Researcher: What is the target, and where does the binder sit?

Modeller: It is a NUDIX domain-containing protein from Stackebrandtia, possibly just one domain of it. The site is mostly strands and loops, with a little helix. All structures and outcomes here are computed predictions, not assay measurements.

Researcher: The target sequence is: MTNTGLIKHATASAYIFHHDRQHGWRTGLIEHPLLGRWMQAGGHVESDENPEEAALREVAEETGLTGFRRWDPNPSLRVATDDPVVALPCWIMEHRIERDNHLDRPHIHIDHKYVVISDDDSPVTEPAHPFRWWNRTEIEALSTFEDVRQNLLLLFDLLTSHDPTISEKV

The starting nanobody, numbered sequentially along its chain, is: QVQLVESGGGLVQAGGSLRLSCAASRSVIGIVDIGWYRQAPGKQRELVADITTGGSTKYADSVKGRFTIARDNAKNTAYLQMNSLKPEDTAVYYCNAALDGPYDGSLWGQGTQVTVSS

Co-folded model of the target and the binder:
Amino acid sequence: MTNTGLIKHATASAYIFHHDRQHGWRTGLIEHPLLGRWMQAGGHVESDENPEEAALREVAEETGLTGFRRWDPNPSLRVATDDPVVALPCWIMEHRIERDNHLDRPHIHIDHKYVVISDDDSPVTEPAHPFRWWNRTEIEALSTFEDVRQNLLLLFDLLTSHDPTISEKV
Amino acid sequence: QVQLVESGGGLVQAGGSLRLSCAASRSVIGIVDIGWYRQAPGKQRELVADITTGGSTKYADSVKGRFTIARDNAKNTAYLQMNSLKPEDTAVYYCNAALDGPYDGSLWGQGTQVTVSS
Repeated sequence: MTNTGLIKHATASAYIFHHDRQHGWRTGLIEHPLLGRWMQAGGHVESDENPEEAALREVAEETGLTGFRRWDPNPSLRVATDDPVVALPCWIMEHRIERDNHLDRPHIHIDHKYVVISDDDSPVTEPAHPFRWWNRTEIEALSTFEDVRQNLLLLFDLLTSHDPTISEKV
Repeated sequence: QVQLVESGGGLVQAGGSLRLSCAASRSVIGIVDIGWYRQAPGKQRELVADITTGGSTKYADSVKGRFTIARDNAKNTAYLQMNSLKPEDTAVYYCNAALDGPYDGSLWGQGTQVTVSS
């Protein structure tokens, strides 16, 4: 199927991870209140923000977490510039949308996907949607989108192969 | 998955009124944007009225002043009050609920027929 000719909007989202000694790595997901599907936090990039800012804002708003940092498994290039450099998303995907609260006709979300590591697993404020932690085994059968499942499984493998003593340094 | 169920359609003479209802199977009406759409035979589905979670409304030009969208969070129901109905308002009317997010997060009801006789 082609999406040629459809309007495209920038969106940003973040896959959230936390590690502790009891559970190992877990991902934090929100439950979509209409669909009953679990997914990463995310939403539209607003006119006054870049995709990194949008992803981090959406994490805080939707999950109530406040102590988290961005993590990028990809190599980065060093750029000589006086302008602020925006962190690259780990990857970008397009998703077809039939309707949302921004546009009432078919369109495309250009979703900028980030990864964040949370300092702890407890929301400081009330999450905007049901929020829960899931381990890798649970993701296999979770009610979610197929790309979310595949992305999470990849990220779990990357984080699990990471040296735990490095990831525990504060 | 939440279910949306429209009701209140039917046959009415021109100049009459109908009130459409959209009931949700879970308590979500207060946290989503609600839209009423219509589709006449051989035509594309078109937006009739929209109401945001913040209460802002938008109407198609063809219905302004005649139709009013509202929601009742306590009853978990959204409404479309249709006054001064015209034959050209004849269509199947659909309720849609939508949230922001990176994926398609909207839902449609099954539709309810409105027929306006001249």

What is the expected effect of L99S, in CDR3, on binding?

Modeller: It is expected to enhance binding. Leucine lies against target His32 and Pro33, whereas serine touches target Leu34 and makes a backbone hydrogen bond with target Asn101. Neighbouring binder residues also reach Asn101, so the smaller side chain may let the loop settle closer, though binder Asp50 loses its salt bridge to target Arg99. This mutant becomes the incumbent, our best design so far.

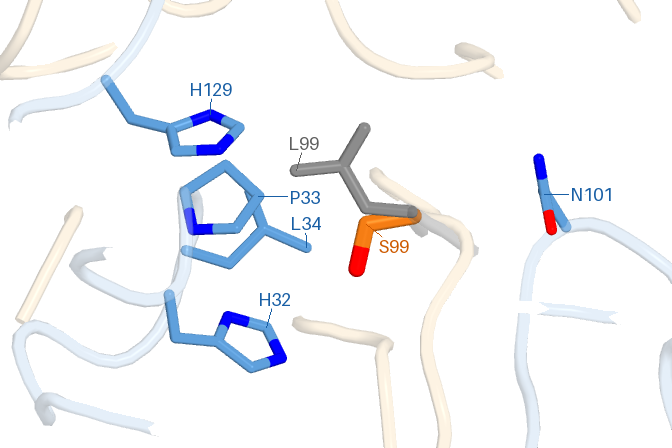
L99S beside target His32, Pro33, Leu34 and Asn101, with the old side chain gray, the new one orange and target residues blue. Dashes in these pictures mark polar contacts in a single prediction; the text goes by what most predictions agree on, which may be fewer bonds.

Researcher: How does D100P fare against the incumbent?

Modeller: It is predicted to fare worse. Binder Asp100, despite lying near the like-charged target Glu58, hydrogen-bonds to target His44 and Asn101. Proline only grazes target Met39 and Asn101, and binder Gly101 loses its backbone bond to target His109. The rigid ring, which cannot donate a hydrogen bond, probably disturbs the loop.

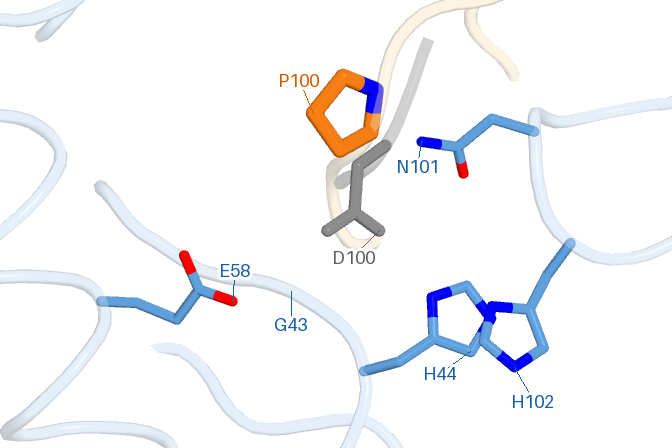
D100P with target His44, Glu58, Asn101 and His102.

Researcher: Is the mutant with G35Y and P102I a stronger or weaker binder?

Modeller: Stronger, by prediction, and both mutations are carried forward. In CDR1, Tyr35 brushes target Arg99 and Asn101, where glycine had no steady contact. In CDR3, Ile102 keeps proline's contacts with target Gly42 and His109 while also meeting Ser13, Gln40 and Asp111. The branched side chain may fill this space better, but neither mutation can be credited separately.

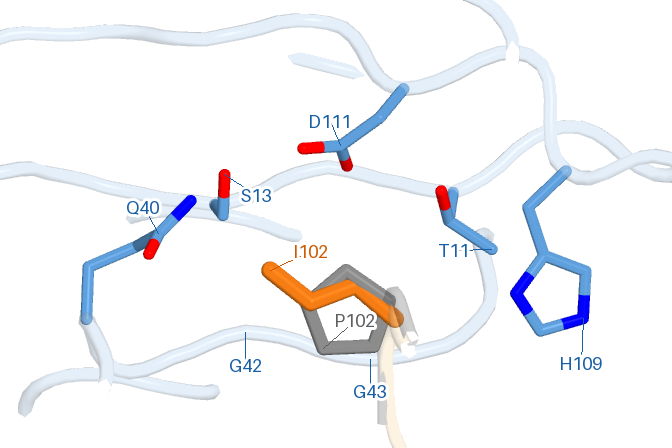
P102I among target Ser13, Gln40, Gly42, His109 and Asp111.

Researcher: What should S99K do to binding?

Modeller: It is expected to diminish binding sharply. Lysine reaches target His32, Pro33, Met39 and His129 and forms a salt bridge with Glu62. However, serine's backbone bond to target Asn101 goes, as does binder Tyr37's hydrogen bond to target Arg99. As with leucine, a larger side chain seems to fit less well, whatever contacts it adds.

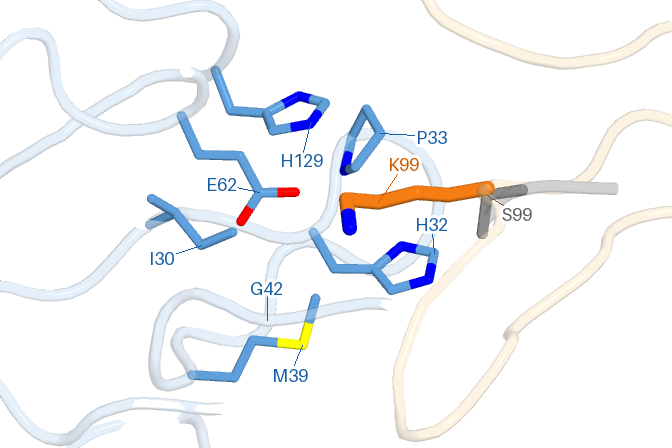
S99K with target His32, Pro33, Met39, Glu62 and His129.

Researcher: How does G105N, in CDR3, compare with the incumbent?

Modeller: It fares worse in the prediction. Asparagine retains glycine's backbone bond to target Arg99 and adds contacts with target His32 and Asp100, while binder Tyr103 loses a hydrogen bond to target Gln40. The contacts don't clearly explain the decline; the loop may need glycine's flexibility.

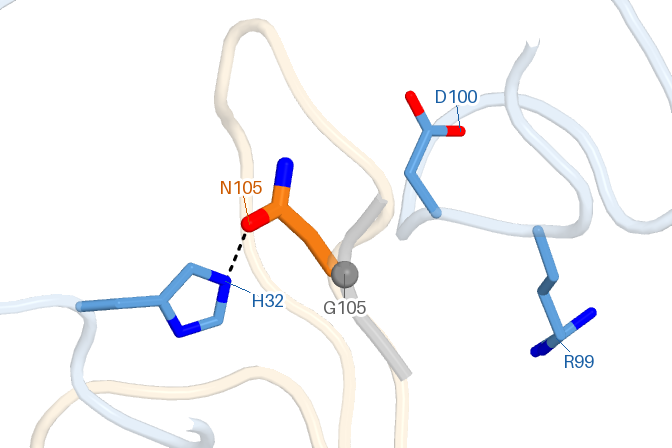
G105N beside target His32, Arg99 and Asp100.

Researcher: Does D33R, in CDR1, make a stronger or weaker binder?

Modeller: A far stronger one, as modelled, and it becomes the incumbent. Aspartate only rests against target Asn101. Arginine also lies along target Asp100 and hydrogen-bonds to Asn101's backbone, while binder Tyr35 gains a bond to the backbone of target Asp100. A long, positive side chain plausibly suits this aspartate-bearing loop better than another acid.

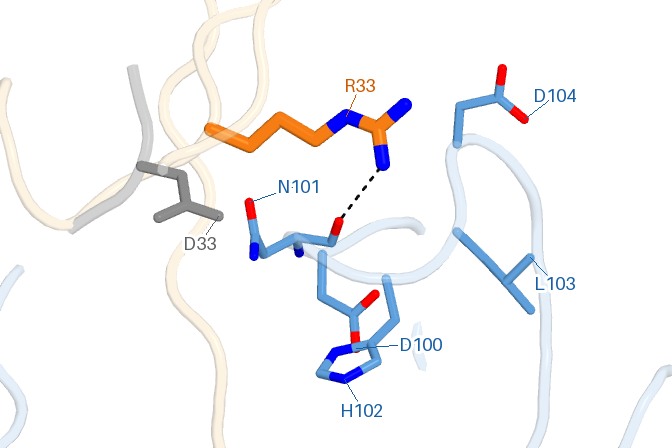
D33R beside the target loop from Asp100 to Asp104.

Researcher: What effect is expected from Y35H with G105R?

Modeller: A large loss of predicted binding. In the incumbent, Tyr35 sits against target Arg99 and Asp104 and hydrogen-bonds to the backbone of target Asp100 and Leu103. Histidine keeps only the Arg99 contact. Arg105, like the glycine it replaces, just skims the target near His32 and Leu34. Losing tyrosine's bonds is a plausible cause, but either mutation could contribute.

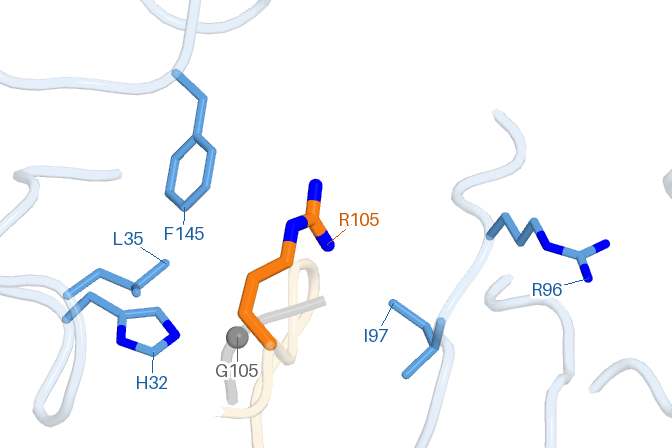
G105R near target His32, Leu35, Ile97 and Phe145.

Researcher: How does the mutant with G54D and S56T fare?

Modeller: About equally, in the prediction. Neither CDR2 position touches the target steadily, before or after, so the incumbent stays.

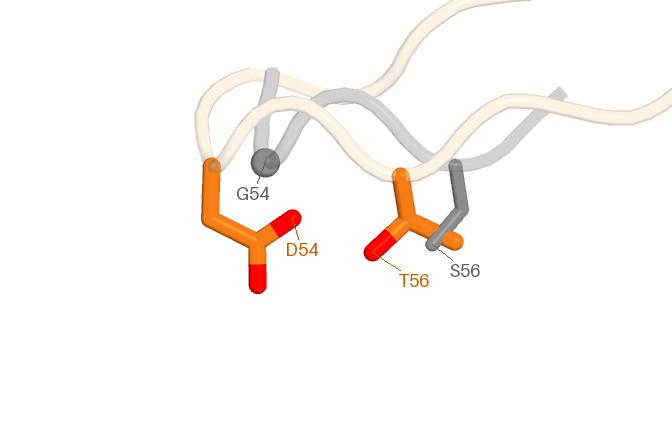
G54D and S56T, with no target residue close enough to draw.

Researcher: Is G54D alone stronger or weaker?

Modeller: Neither; predicted binding is about on par with the incumbent's, and the mutation is not kept. Like glycine, the aspartate finds no steady partner on the target.

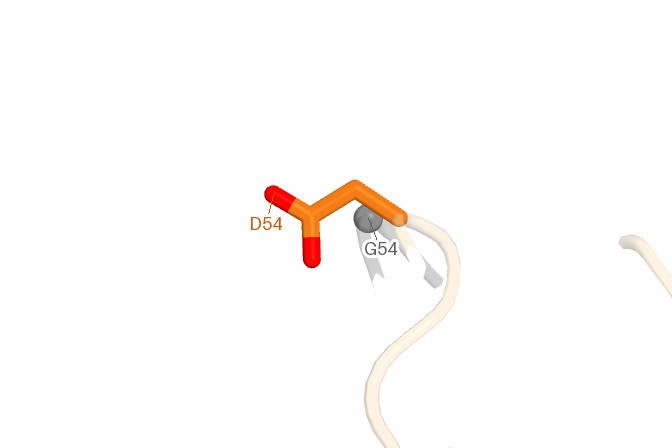
G54D, with no target residue within drawing range.

Researcher: What is the expected effect of Y35T with D104L?

Modeller: Binding is expected to fall steeply. Threonine keeps none of Tyr35's contacts. Binder Asp104, in CDR3, nestles against target Ile97 and Glu98 and hydrogen-bonds to Glu98's backbone, whereas nonpolar leucine only grazes Ile97. Binder Arg33 also loses target Asp100, and binder Thr53 loses target Asn101. The hold on that loop appears to loosen, though the blame cannot be divided.

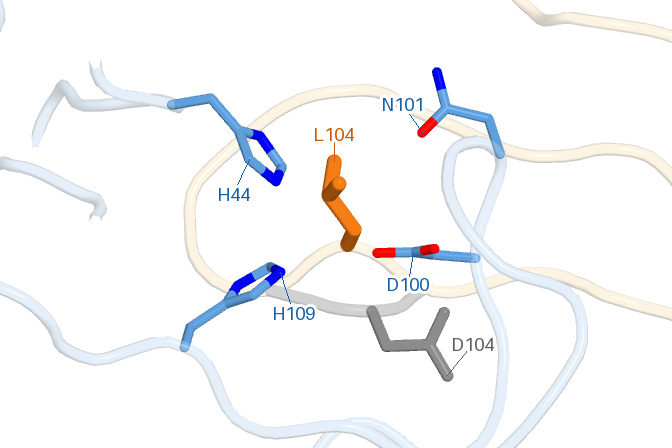
D104L with target His44, Asp100, Asn101 and His109, the old binder laid onto the new pose.

Researcher: How does Y35P fare against the incumbent?

Modeller: Far worse, by prediction. Proline touches target Arg99 but loses the contact with target Asp104 and the hydrogen bonds to the backbone of target Asp100 and Leu103. This isolates position 35 and suggests that tyrosine's reach and hydroxyl matter, although proline may also distort the binder's own strand.

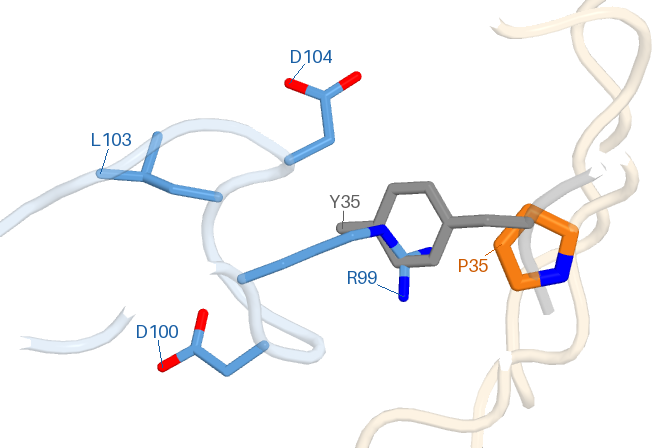
Y35P with target Arg99, Asp100, Leu103 and Asp104.

Researcher: Is S56T alone a stronger or weaker binder?

Modeller: Neither, as modelled, so the incumbent stands. Threonine adds just a methyl group, and like serine it makes no lasting contact with the target.

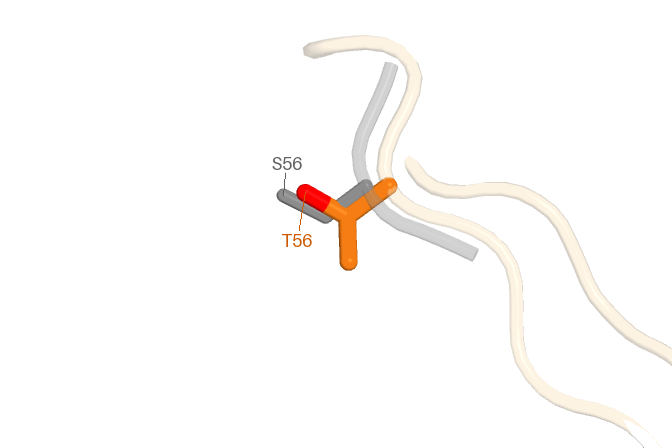
S56T, with no target residue near enough to show.

Researcher: What should A98N, in CDR3, do to binding?

Modeller: It is expected to diminish binding greatly. Alanine fits against target Arg99 and Asp100, while asparagine keeps only Arg99. That modest change hardly explains so large a drop, but the spot may be too tight for a bigger, polar side chain.

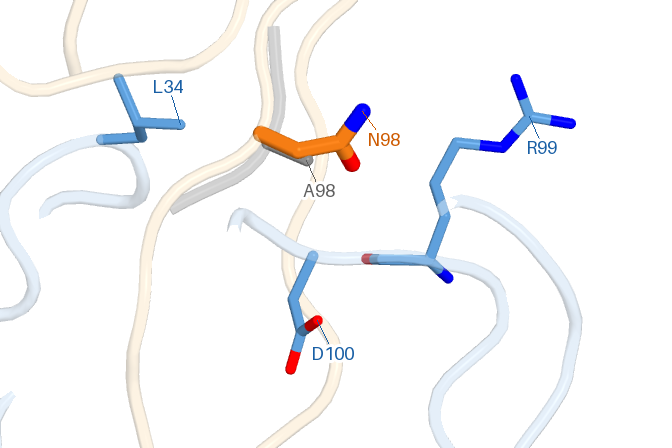
A98N beside target Leu34, Arg99 and Asp100.

Researcher: How does R33Y with Y35H compare?

Modeller: It is predicted to fare far worse. Tyr33 touches target Asn101 but lacks arginine's bond to its backbone and the contact with target Asp100. His35 only brushes target Arg99 and Asp104, without tyrosine's hydrogen bonds. Binder Thr53 also loses its bonds to target Asn101. Both mutations remove links to the same loop, so their shares are unclear.

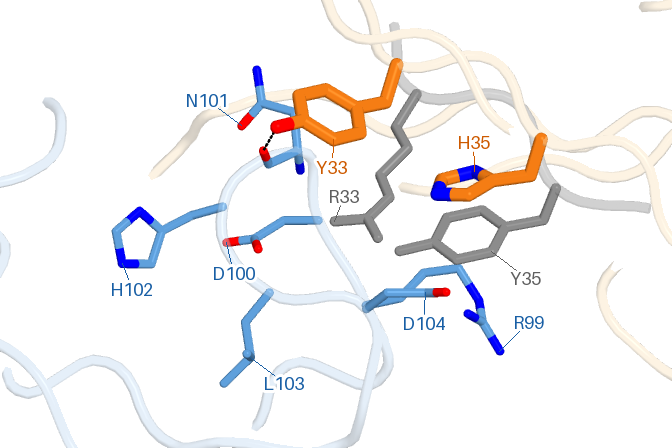
R33Y and Y35H along the target loop from Arg99 to Asp104.

Researcher: Is the D104N mutant stronger or weaker?

Modeller: Neither; it is predicted to be about on par, and is not adopted. Asparagine preserves aspartate's contacts with target Ile97 and Glu98, including the bond to Glu98's backbone. Shape and hydrogen bonding seem to matter more here than charge.

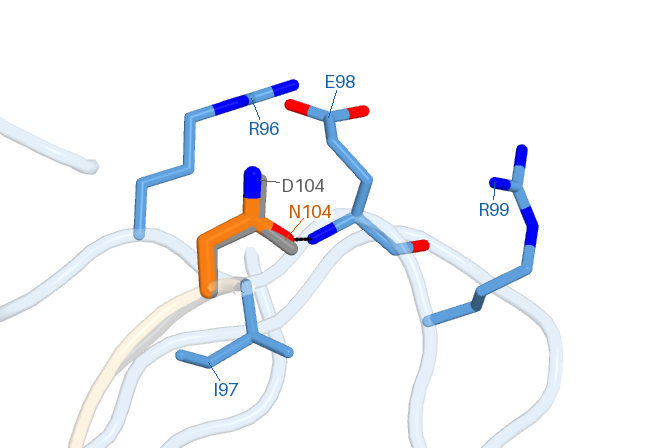
D104N beside target Arg96, Ile97, Glu98 and Arg99.

Researcher: Which design is best overall?

Modeller: The one carrying D33R, G35Y, L99S and P102I. It is predicted to bind far better than the start, with a confidently modelled interface. Its sequence is: QVQLVESGGGLVQAGGSLRLSCAASRSVIGIVRIYWYRQAPGKQRELVADITTGGSTKYADSVKGRFTIARDNAKNTAYLQMNSLKPEDTAVYYCNAASDGIYDGSLWGQGTQVTVSS

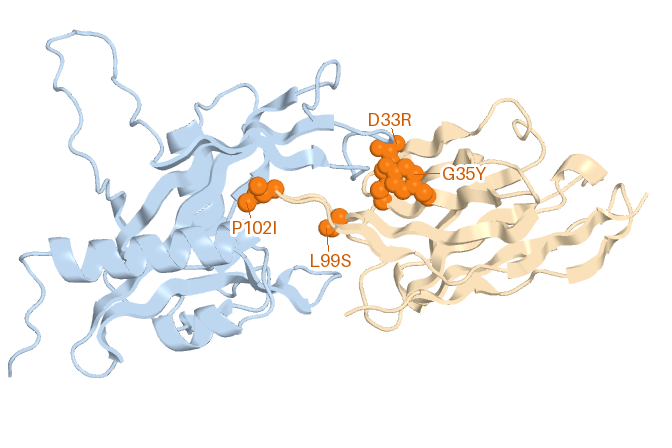
The whole final complex, with the target pale blue, the binder pale orange and the side chains that differ from the start as orange spheres.

Researcher: What does this target want from a binder?

Modeller: The predictions favor a grip on the target loop from Arg99 to Asp104. Long, positive Arg33 and aromatic Tyr35 hydrogen-bond to its backbone, supported by binder Tyr37, Thr53 and Lys58.

In CDR3, they favor small residues at 98 and 99, aspartate over proline at 100, aspartate or asparagine at 104, and glycine at 105. Hydrophobic Ile102 lies against the target's strands, although its benefit was never isolated. Binder Tyr103, never mutated, contacts target Met39, His95, Phe145 and Val148 and hydrogen-bonds to Gln40, Lys113 and Asp147. Binder Val2, Val28, Val32 and Leu107 cover the hydrophobic patch around target Leu34.

The mutations tried at binder positions 54 and 56 make little predicted difference. The predictions argue against enlarging 98, 99 or 105, putting proline at 100, or giving up Arg33 or Tyr35, and extra contacts alone do not ensure a better design.